The starting design is an antibody Fv set against a NarL/FixJ family DNA-binding response regulator from Armatimonas, possibly just one domain of it. Every structure and outcome here is computed, and none rests on a binding measurement.

Target: MIEPEALKQAPSACPLSPAMLRLLQDAVALGTTNNKLLASHRGCPEETIKSLFYRINLALGTKSRSEAIMKAISEKWIDIKSDQH

Starting design: VH: EVQLQESGPSLVKPSQTLSLTCSVTGDSVTDFFNSWIRKFPGNKLEYMGYIDFFGFTSYHPSLKSRISITRDTSKNQYYLQLNSVTTEDTATYYCASGNGLVWGAGTTVTVSS VL: DIVLTQSPATLSVTPGDSVSLSCRASQSVKNYLHWYQQKSHESPRLLIKYASTSASGIPSRFSGSGSGTDFTLSINSVETEDFGMYFCQQSRTSVRTFGGGTKLEIK

The two are predicted to dock like this:
């Protein structure tokens, strides 16, 4: 049984799956959110990248891939690779 | 296919401002870290700076007082402005995106009277 | 800023030789060190990212090693297509810098 308020209201709780988090980490590491480049890196179809970003934006309430990355960094769910960024 | 294309003048007079455009096709300019890199005569490379996903910039310290990198998401372009050029700024200028994943062909700029 | 020193400046070899190119950083860059190839009349091409990870589509004869301040690009059995310039580049800091390059040329 899931408690919706706890999942929505926990500011440190991450609503993203491990696969979604890994995608955002890869995007920062490669410096791109491009479907073909991320798909090549991950070894998956482009459609998988598109679906993951769609679901990420839906889960976070964000409108762009860069906005989703910004939110994940601000929530400390992912790190920027450069220590000085 | 993501493609980058530099455009701008090939000749600029000393003390003027060098302005270059990178046109991005095949994806949004906001989906990349977008960089300017130049190659001097003598095969030396300089990482001039970049603009990140969020619009924040970082510049090489030797250029900090003269350089600006900006973008226009509606035109899917990003830009280099280098003020007060001298003959030392003669180089081939490259736009590059995605931490070196995609490069333009380069444009040669000569600074001469 | 972080200075990267590449050596040798020029390396003359016969196809089939195995070679190592050095990049040394003025301070630790951890594993934030990347290698590029630039052939005549071409744009730079990423070979190795994060010291030792091959970029997509790079031949297995290219490999990278090192961490901190000392890094090596190795080319096993140099092919004629490998001649050109090789640059290291660090992204440990927001001010990114290149090394001075090593020219790989035919003996």
């Amino acid at each position: 049984m899931i408690e919706p308020e706890a999942l929505k209201q926990a500011p440190s709780a991450c609503p993203l799956s491990p696969a979604m988090l890994r995608l955002l980490q890869d995007a920062v590491a490669l410096g791109t959110t491009n479907n073909k480049l991320l798909a090549s890196h991950r070894g998956c179809p482009e459609e998988t990248i598109k679906s993951l970003f769609y679901r990420i934006n839906l889960a976070l309430g964000t409108k762009s891939r860069s906005e989703a990355i910004m939110k994940a960094i601000s929530e400390k769910w992912i790190d920027i690779k450069s220590d000085q960024h | 296919e993501v493609q980058l294309q530099e455009s701008g003048p090939s000749l600029v007079k000393p003390s003027q401002t060098l302005s270059l455009t990178c046109s991005v096709t095949g994806d949004s300019v906001t989906d990349f870290f977008n960089s300017w890199i130049r190659k001097f005569p003598g095969n030396k490379l300089e990482y001039m700076g970049y603009i990140d996903f969020f619009g924040f910039t970082s510049y090489h310290p030797s250029l900090k007082s003269r350089i600006s990198i900006t973008r226009d998401t509606s035109k899917n372009q990003y830009y280099l402005q280098l003020n007060s050029v001298t003959t030392e700024d003669t180089a081939t200028y490259y736009c590059a995106s995605g931490n070196g994943l995609v490069w333009g062909a380069g444009t040669t700029v000569t600074v001469s009277s | 800023d972080i200075v990267l020193t590449q050596s040798p400046a020029t390396l003359s070899v016969t196809p089939g030789d195995s070679v190592s190119l050095s990049c040394r950083a003025s301070q630790s860059v951890k594993n934030y060190l990347h290698w590029y190839q630039q052939k005549s009349h071409e744009s730079p091409r990423l070979l190795i990212k994060y010291a030792s990870t091959s970029a997509s589509g790079i031949p297995s004869r290219f490999s990278g090693s090192g961490s901190g301040t000392d890094f090596t690009l190795s080319i096993n059995s140099v092919e004629t297509e490998d001649f050109g310039m090789y640059f290291c580049q660090q992204s440990r800091t927001s001010v990114r810098t290149f090394g001075g390059g090593t020219k790989l040329e035919i003996k």

Antibody residues are labelled heavy or light and numbered sequentially along each chain; unlabelled residues are the target's. The first heavy loop hydrogen-bonds along the target loop from Gly31 to Asn34. Heavy Phe53 and Phe54 reach the helix carrying Ile69, heavy Leu101 rests against Leu30 and Leu37, and light Arg92 forms a salt bridge with Asp83.

The first candidate swaps heavy aspartate 52 to arginine and heavy phenylalanine 53 to leucine, for a large predicted loss. Heavy Asp52 only grazes His85, while heavy Phe53 covers Ala27, Gly31 to Thr33, and Ile69. The candidate has no reliable pose, so the charge reversal and the smaller side chain cannot be judged separately.

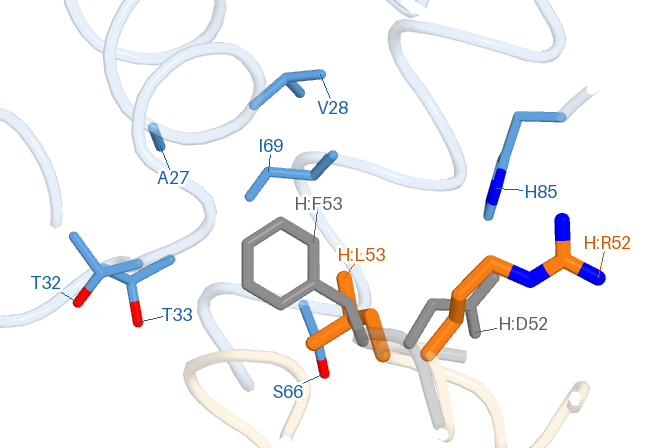
Heavy Arg52 and Leu53 laid onto the earlier pose near Ala27, Thr32, Ile69 and His85, with old side chains gray, new ones orange and target residues blue. Only one of the repeated predictions is pictured each time, with dashes for its possible hydrogen bonds; the text goes by what most predictions agree on, which may be fewer bonds.

Swapping heavy aspartate 31 to valine and heavy asparagine 99 to glutamine is predicted to improve binding. Valine keeps the backbone bonds to Thr32 and Thr33, and trades aspartate's additional bond to Thr33 for packing against Thr33 and Asn34. Heavy Gln99 stays against Leu30 and bonds to it backbone to backbone, replacing asparagine's bond to Ala29. Either change could be responsible, and both enter the working design.

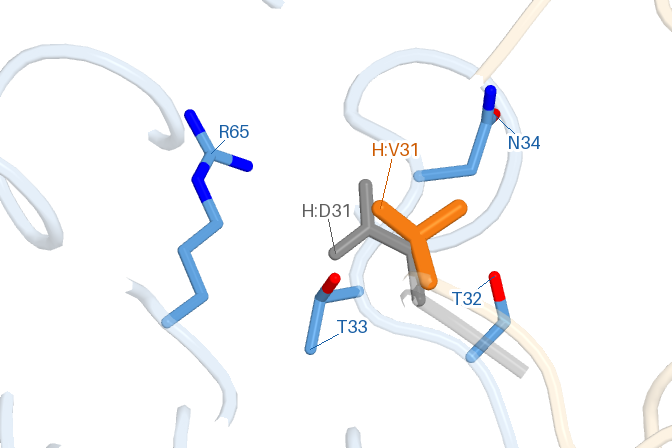
Heavy aspartate 31 to valine, beside Thr32, Thr33 and Asn34.

Next come heavy aspartate 27 to asparagine and heavy valine 31 to methionine, strongly disfavored by the calculation. No trustworthy pose emerges. Asparagine removes the charge from the group that bonds to Asn34, and methionine may be too long for valine's place against the loop.

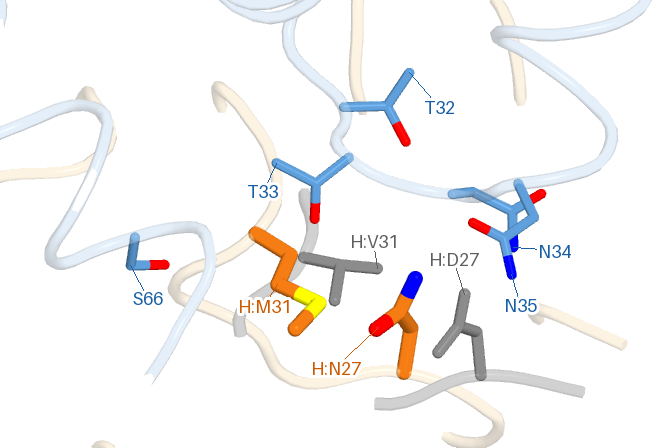
Heavy Asn27 and Met31, with Thr32, Thr33 and Asn34.

With heavy phenylalanine 33 to tryptophan and heavy phenylalanine 56 to threonine, the design is predicted to bind much worse. Heavy Phe33 lies against Gly31 and pairs with its backbone, while heavy Phe56 has no lasting contact. A bigger ring might crowd that pairing, though the pose is too uncertain to tell.

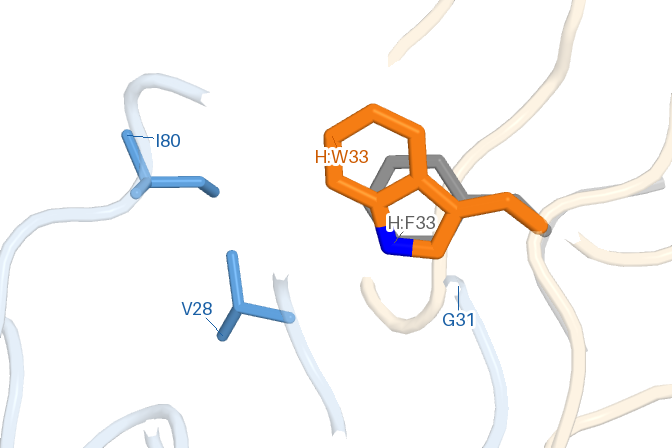
Heavy phenylalanine 33 to tryptophan, near Val28, Gly31 and Ile80.

Changing heavy aspartate 27 to glutamine and light tyrosine 32 to threonine is expected to hurt badly. The original residues bond to Asn34 and lean on Asp83, respectively. The model cannot place this candidate with confidence, but glutamine's extra length or threonine's short reach could disrupt those contacts.

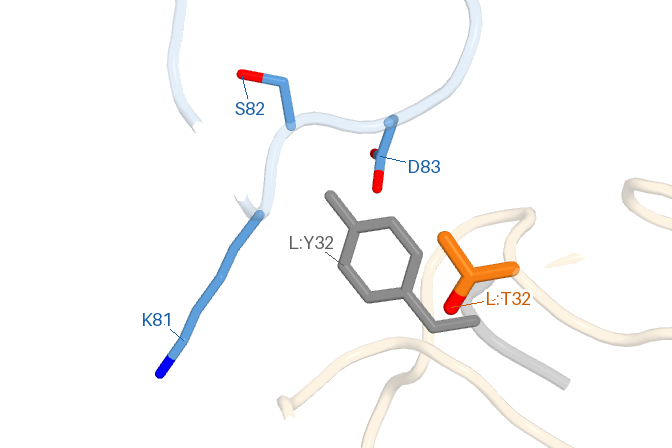
Light tyrosine 32 to threonine, beside Lys81, Ser82 and Asp83.

Heavy glycine 98 to leucine, paired with light tyrosine 32 to histidine, is far less likely to bind, by the model. The glycine just brushes Leu30 and Gly31, where there may be no room for a side chain. Histidine also alters the ring facing Asp83, and no dependable pose separates the effects.

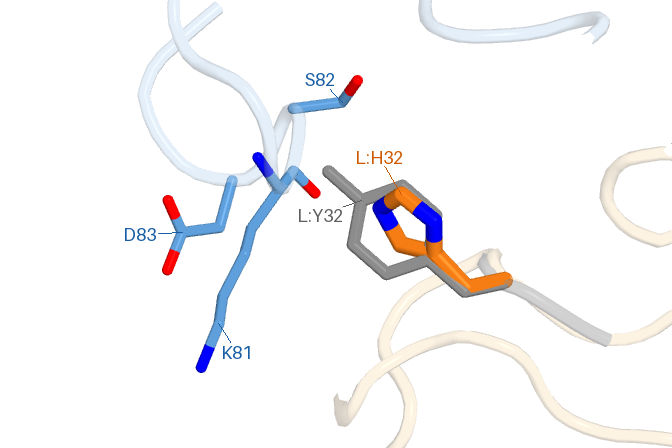
Light His32 laid onto the earlier pose, near Lys81, Ser82 and Asp83.

Swapping heavy phenylalanine 53 to tyrosine and heavy phenylalanine 54 to leucine brings a steep predicted loss. The first ring sits between the target loop and Ile69, and the second covers Ser66, Met70 and Ile73. The new pose is unresolved, but an added hydroxyl or reduced coverage might suit this largely nonpolar surface poorly.

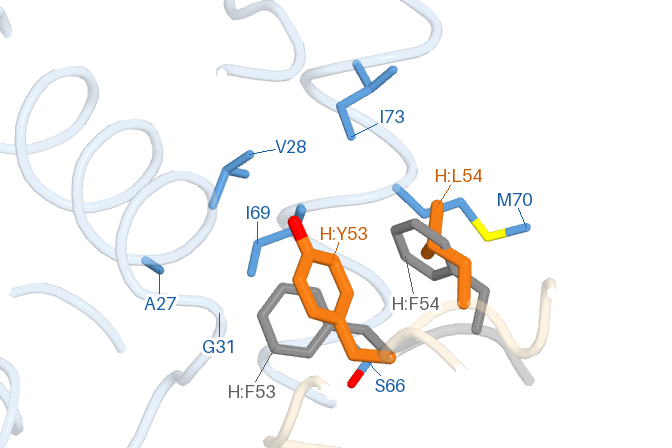
Heavy Tyr53 and Leu54, with Gly31, Ile69, Met70 and Ile73.

The calculation strongly disfavors heavy glycine 26 to proline with heavy valine 102 to isoleucine. The glycine makes no steady contact and the valine hardly reaches Leu37, so contacts do not explain why the pose becomes unreliable. Proline may constrain the first heavy loop.

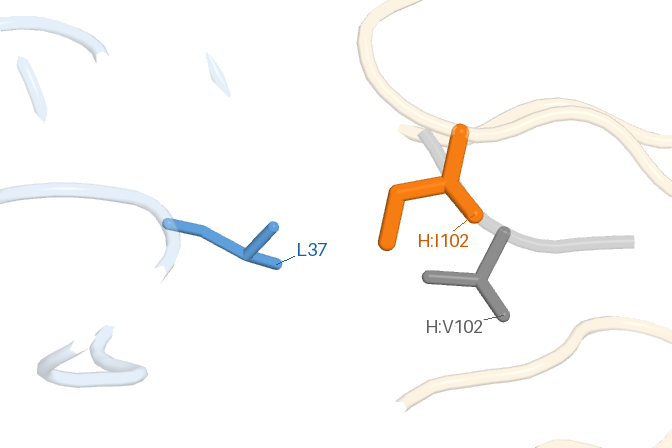
Heavy valine 102 to isoleucine, near Leu37.

A candidate with heavy valine 31 to leucine and heavy phenylalanine 32 to threonine is predicted to bind far worse. It has no convincing pose. Threonine probably cannot span Thr32, Asn34 and Leu37 as the ring does, and leucine, like methionine earlier, may be too long for valine's spot.

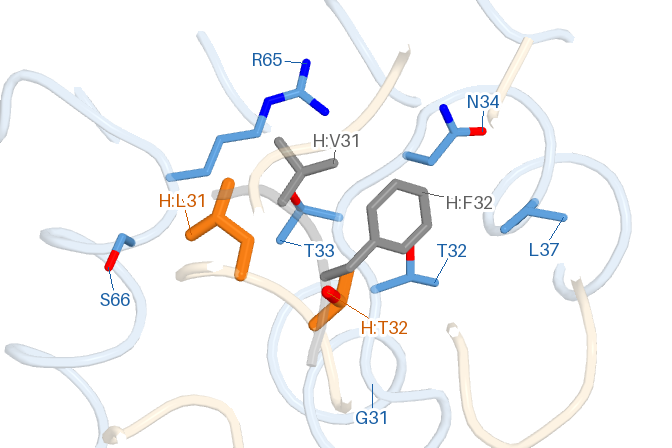
Heavy Leu31 and Thr32, against the target's Thr32, Thr33, Asn34 and Leu37.

Heavy glycine 26 to serine plus heavy leucine 101 to tyrosine is expected to hurt considerably. The glycine is not a contact residue, but the leucine fits against Leu30 and Leu37. Tyrosine may be the wrong shape for that greasy patch, although no firm pose confirms it.

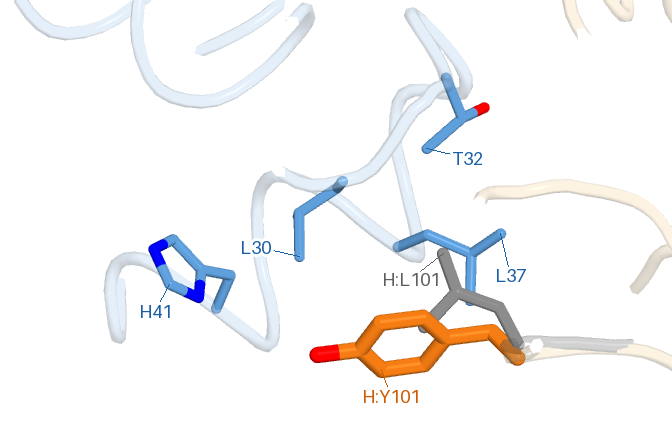
Heavy Tyr101 laid onto the earlier pose, near Leu30, Leu37 and His41.

Exchanging heavy phenylalanine 32 to leucine and heavy leucine 101 to phenylalanine gives a large predicted loss. Both original side chains touch Leu37, and with their places traded the model finds no secure pose. Being hydrophobic is apparently not enough here.

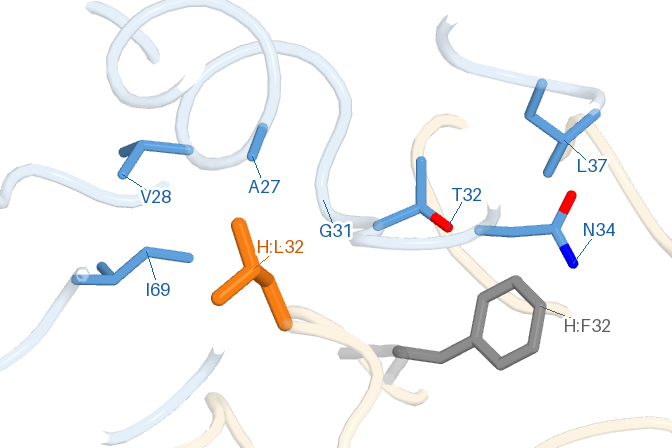
Heavy phenylalanine 32 to leucine, beside Thr32, Asn34 and Leu37.

With heavy phenylalanine 54 to glutamine and light arginine 92 to glutamine, binding is much less likely, by the model. Light Arg92 now only skims Lys81 and Asp83. The likelier cause is a polar amide replacing the ring on Met70 and Ile73, but the pose is too doubtful to show it.

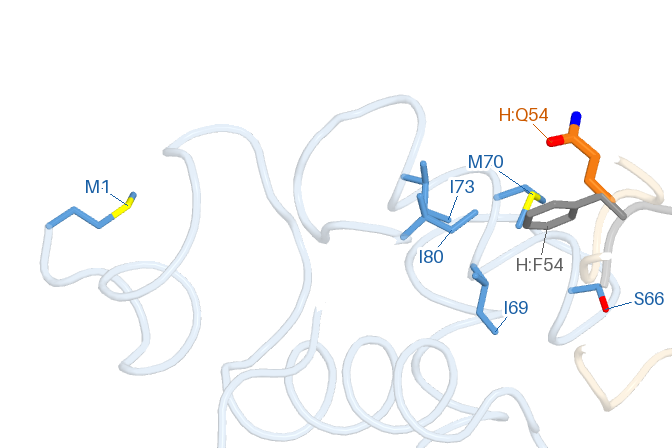
Heavy phenylalanine 54 to glutamine, facing Ser66, Ile69, Met70 and Ile73.

Heavy leucine 101 to isoleucine and light tyrosine 32 to phenylalanine are together heavily disfavored by the calculation. One moves a branch point beside Leu30 and Leu37, and the other removes a hydroxyl from the ring on Asp83. The old contacts do not readily explain why such modest changes leave no reliable pose.

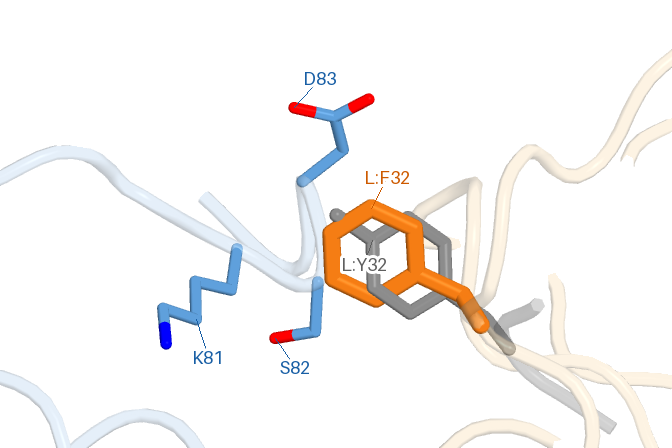
Light tyrosine 32 to phenylalanine, near Lys81, Ser82 and Asp83.

Swapping heavy phenylalanine 33 to leucine and light tyrosine 50 to phenylalanine yields a predicted gain. Leucine preserves the packing and backbone bond at Gly31. Light Phe50 gives up the hydroxyl's bond to Ala29 but packs against Ala29, Leu30 and His41. That broader contact may outweigh losses elsewhere: heavy Val31 against Thr33, light Lys49 against Leu30, and the bond from light Ser56 to Ser40. The working design takes both swaps.

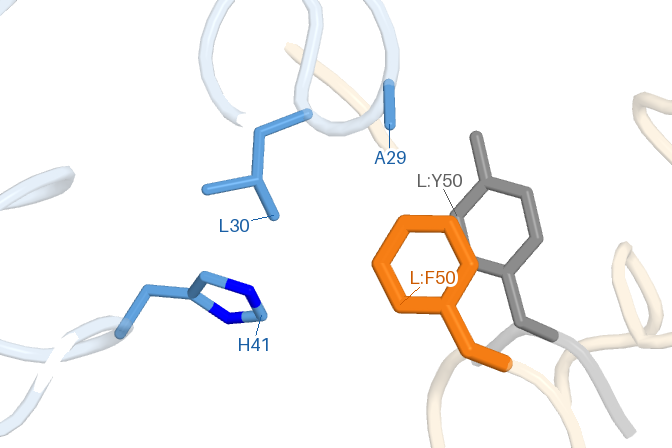
Light tyrosine 50 to phenylalanine, against Ala29, Leu30 and His41.

Heavy leucine 33 to asparagine with heavy phenylalanine 53 to asparagine is predicted to bind much worse. Both old side chains cover Gly31, and the ring also touches Ile69. Small polar amides probably replace that packing poorly, and the pose becomes uncertain.

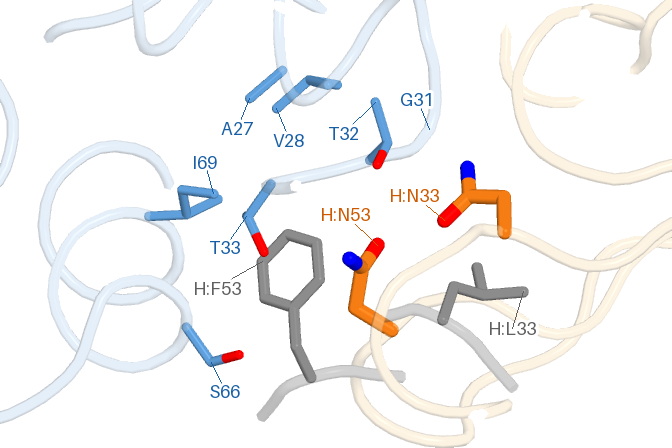
Heavy Asn33 and Asn53, with Gly31, Thr32 and Ile69.

Combining heavy aspartate 27 to asparagine and heavy phenylalanine 32 to serine produces a sharp predicted loss. Heavy Asn27 scarcely reaches Asn34, and the hydrogen bond is gone. Serine bonds to and touches Thr32 but abandons Asn34 and Leu37. Heavy Val31 shifts a backbone bond from Thr32 to Thr33, and light Ser56 regains Ser40. The new bonds seem poor compensation for the lost grip around Asn34.

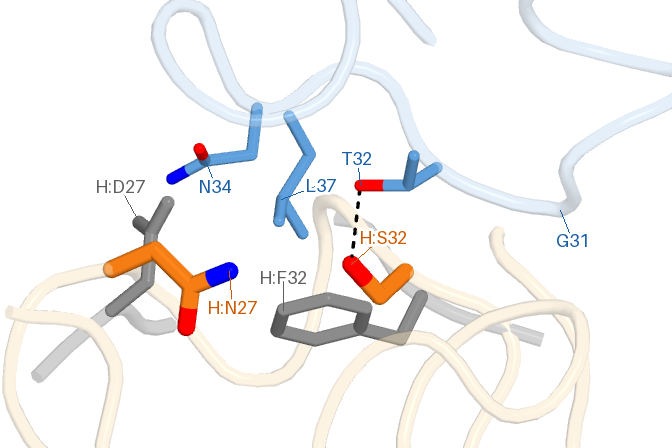
Heavy Asn27 and Ser32, beside the target's Thr32, Asn34 and Leu37.

Heavy phenylalanine 53 to leucine, this time with light arginine 92 to tyrosine, is favored by the calculation. Leucine keeps Gly31 and trades Ile69 for Thr32. Where arginine barely reached Asp83, light Tyr92 packs against Ser82 and bonds to it through the backbone. Both swaps are kept. Leucine's acceptance here casts suspicion on heavy Arg52 in the first candidate, though the surrounding design has also changed.

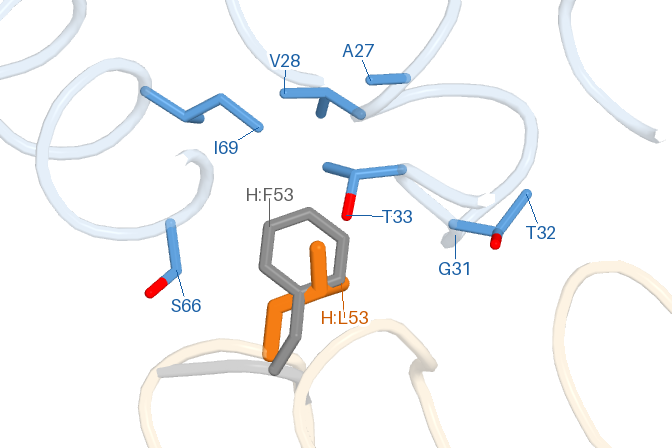
Heavy phenylalanine 53 to leucine, near Gly31, Thr32 and Ile69.

This is the best design overall, with a confidently modelled interface and far better predicted binding than the start. It carries heavy Val31, Leu33, Leu53 and Gln99, plus light Phe50 and Tyr92.

Final design: VH: EVQLQESGPSLVKPSQTLSLTCSVTGDSVTVFLNSWIRKFPGNKLEYMGYIDLFGFTSYHPSLKSRISITRDTSKNQYYLQLNSVTTEDTATYYCASGQGLVWGAGTTVTVSS VL: DIVLTQSPATLSVTPGDSVSLSCRASQSVKNYLHWYQQKSHESPRLLIKFASTSASGIPSRFSGSGSGTDFTLSINSVETEDFGMYFCQQSYTSVRTFGGGTKLEIK

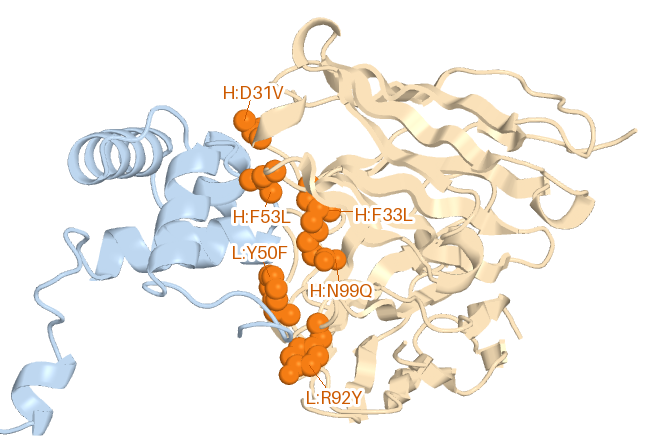
The final complex, with the target pale blue, the binder pale orange and side chains that differ from the start as orange spheres.

The predictions favor a binder that follows the target backbone from Leu30 to Thr33, bonding through heavy Gln99, Leu33 and Val31, with heavy Asp27 holding Asn34. Around those bonds they favor fitted nonpolar side chains: heavy Phe32 over Asn34 and Leu37, heavy Leu101 on Leu30 and Leu37, heavy Leu53 by Gly31, heavy Phe54 across Ile69, Met70 and Ile73, and light Phe50 against Ala29, Leu30 and His41. Light tyrosines 32 and 92 suit the loop at Lys81 and Ser82.

The predictions discourage polar replacements at heavy 32, 33, 53 and 54, extra bulk at heavy 31, 33 and 98, and altering heavy Gly26, Asp27 or Leu101, or light Tyr32. Because every swap came with a partner, these preferences are inferences from pairs.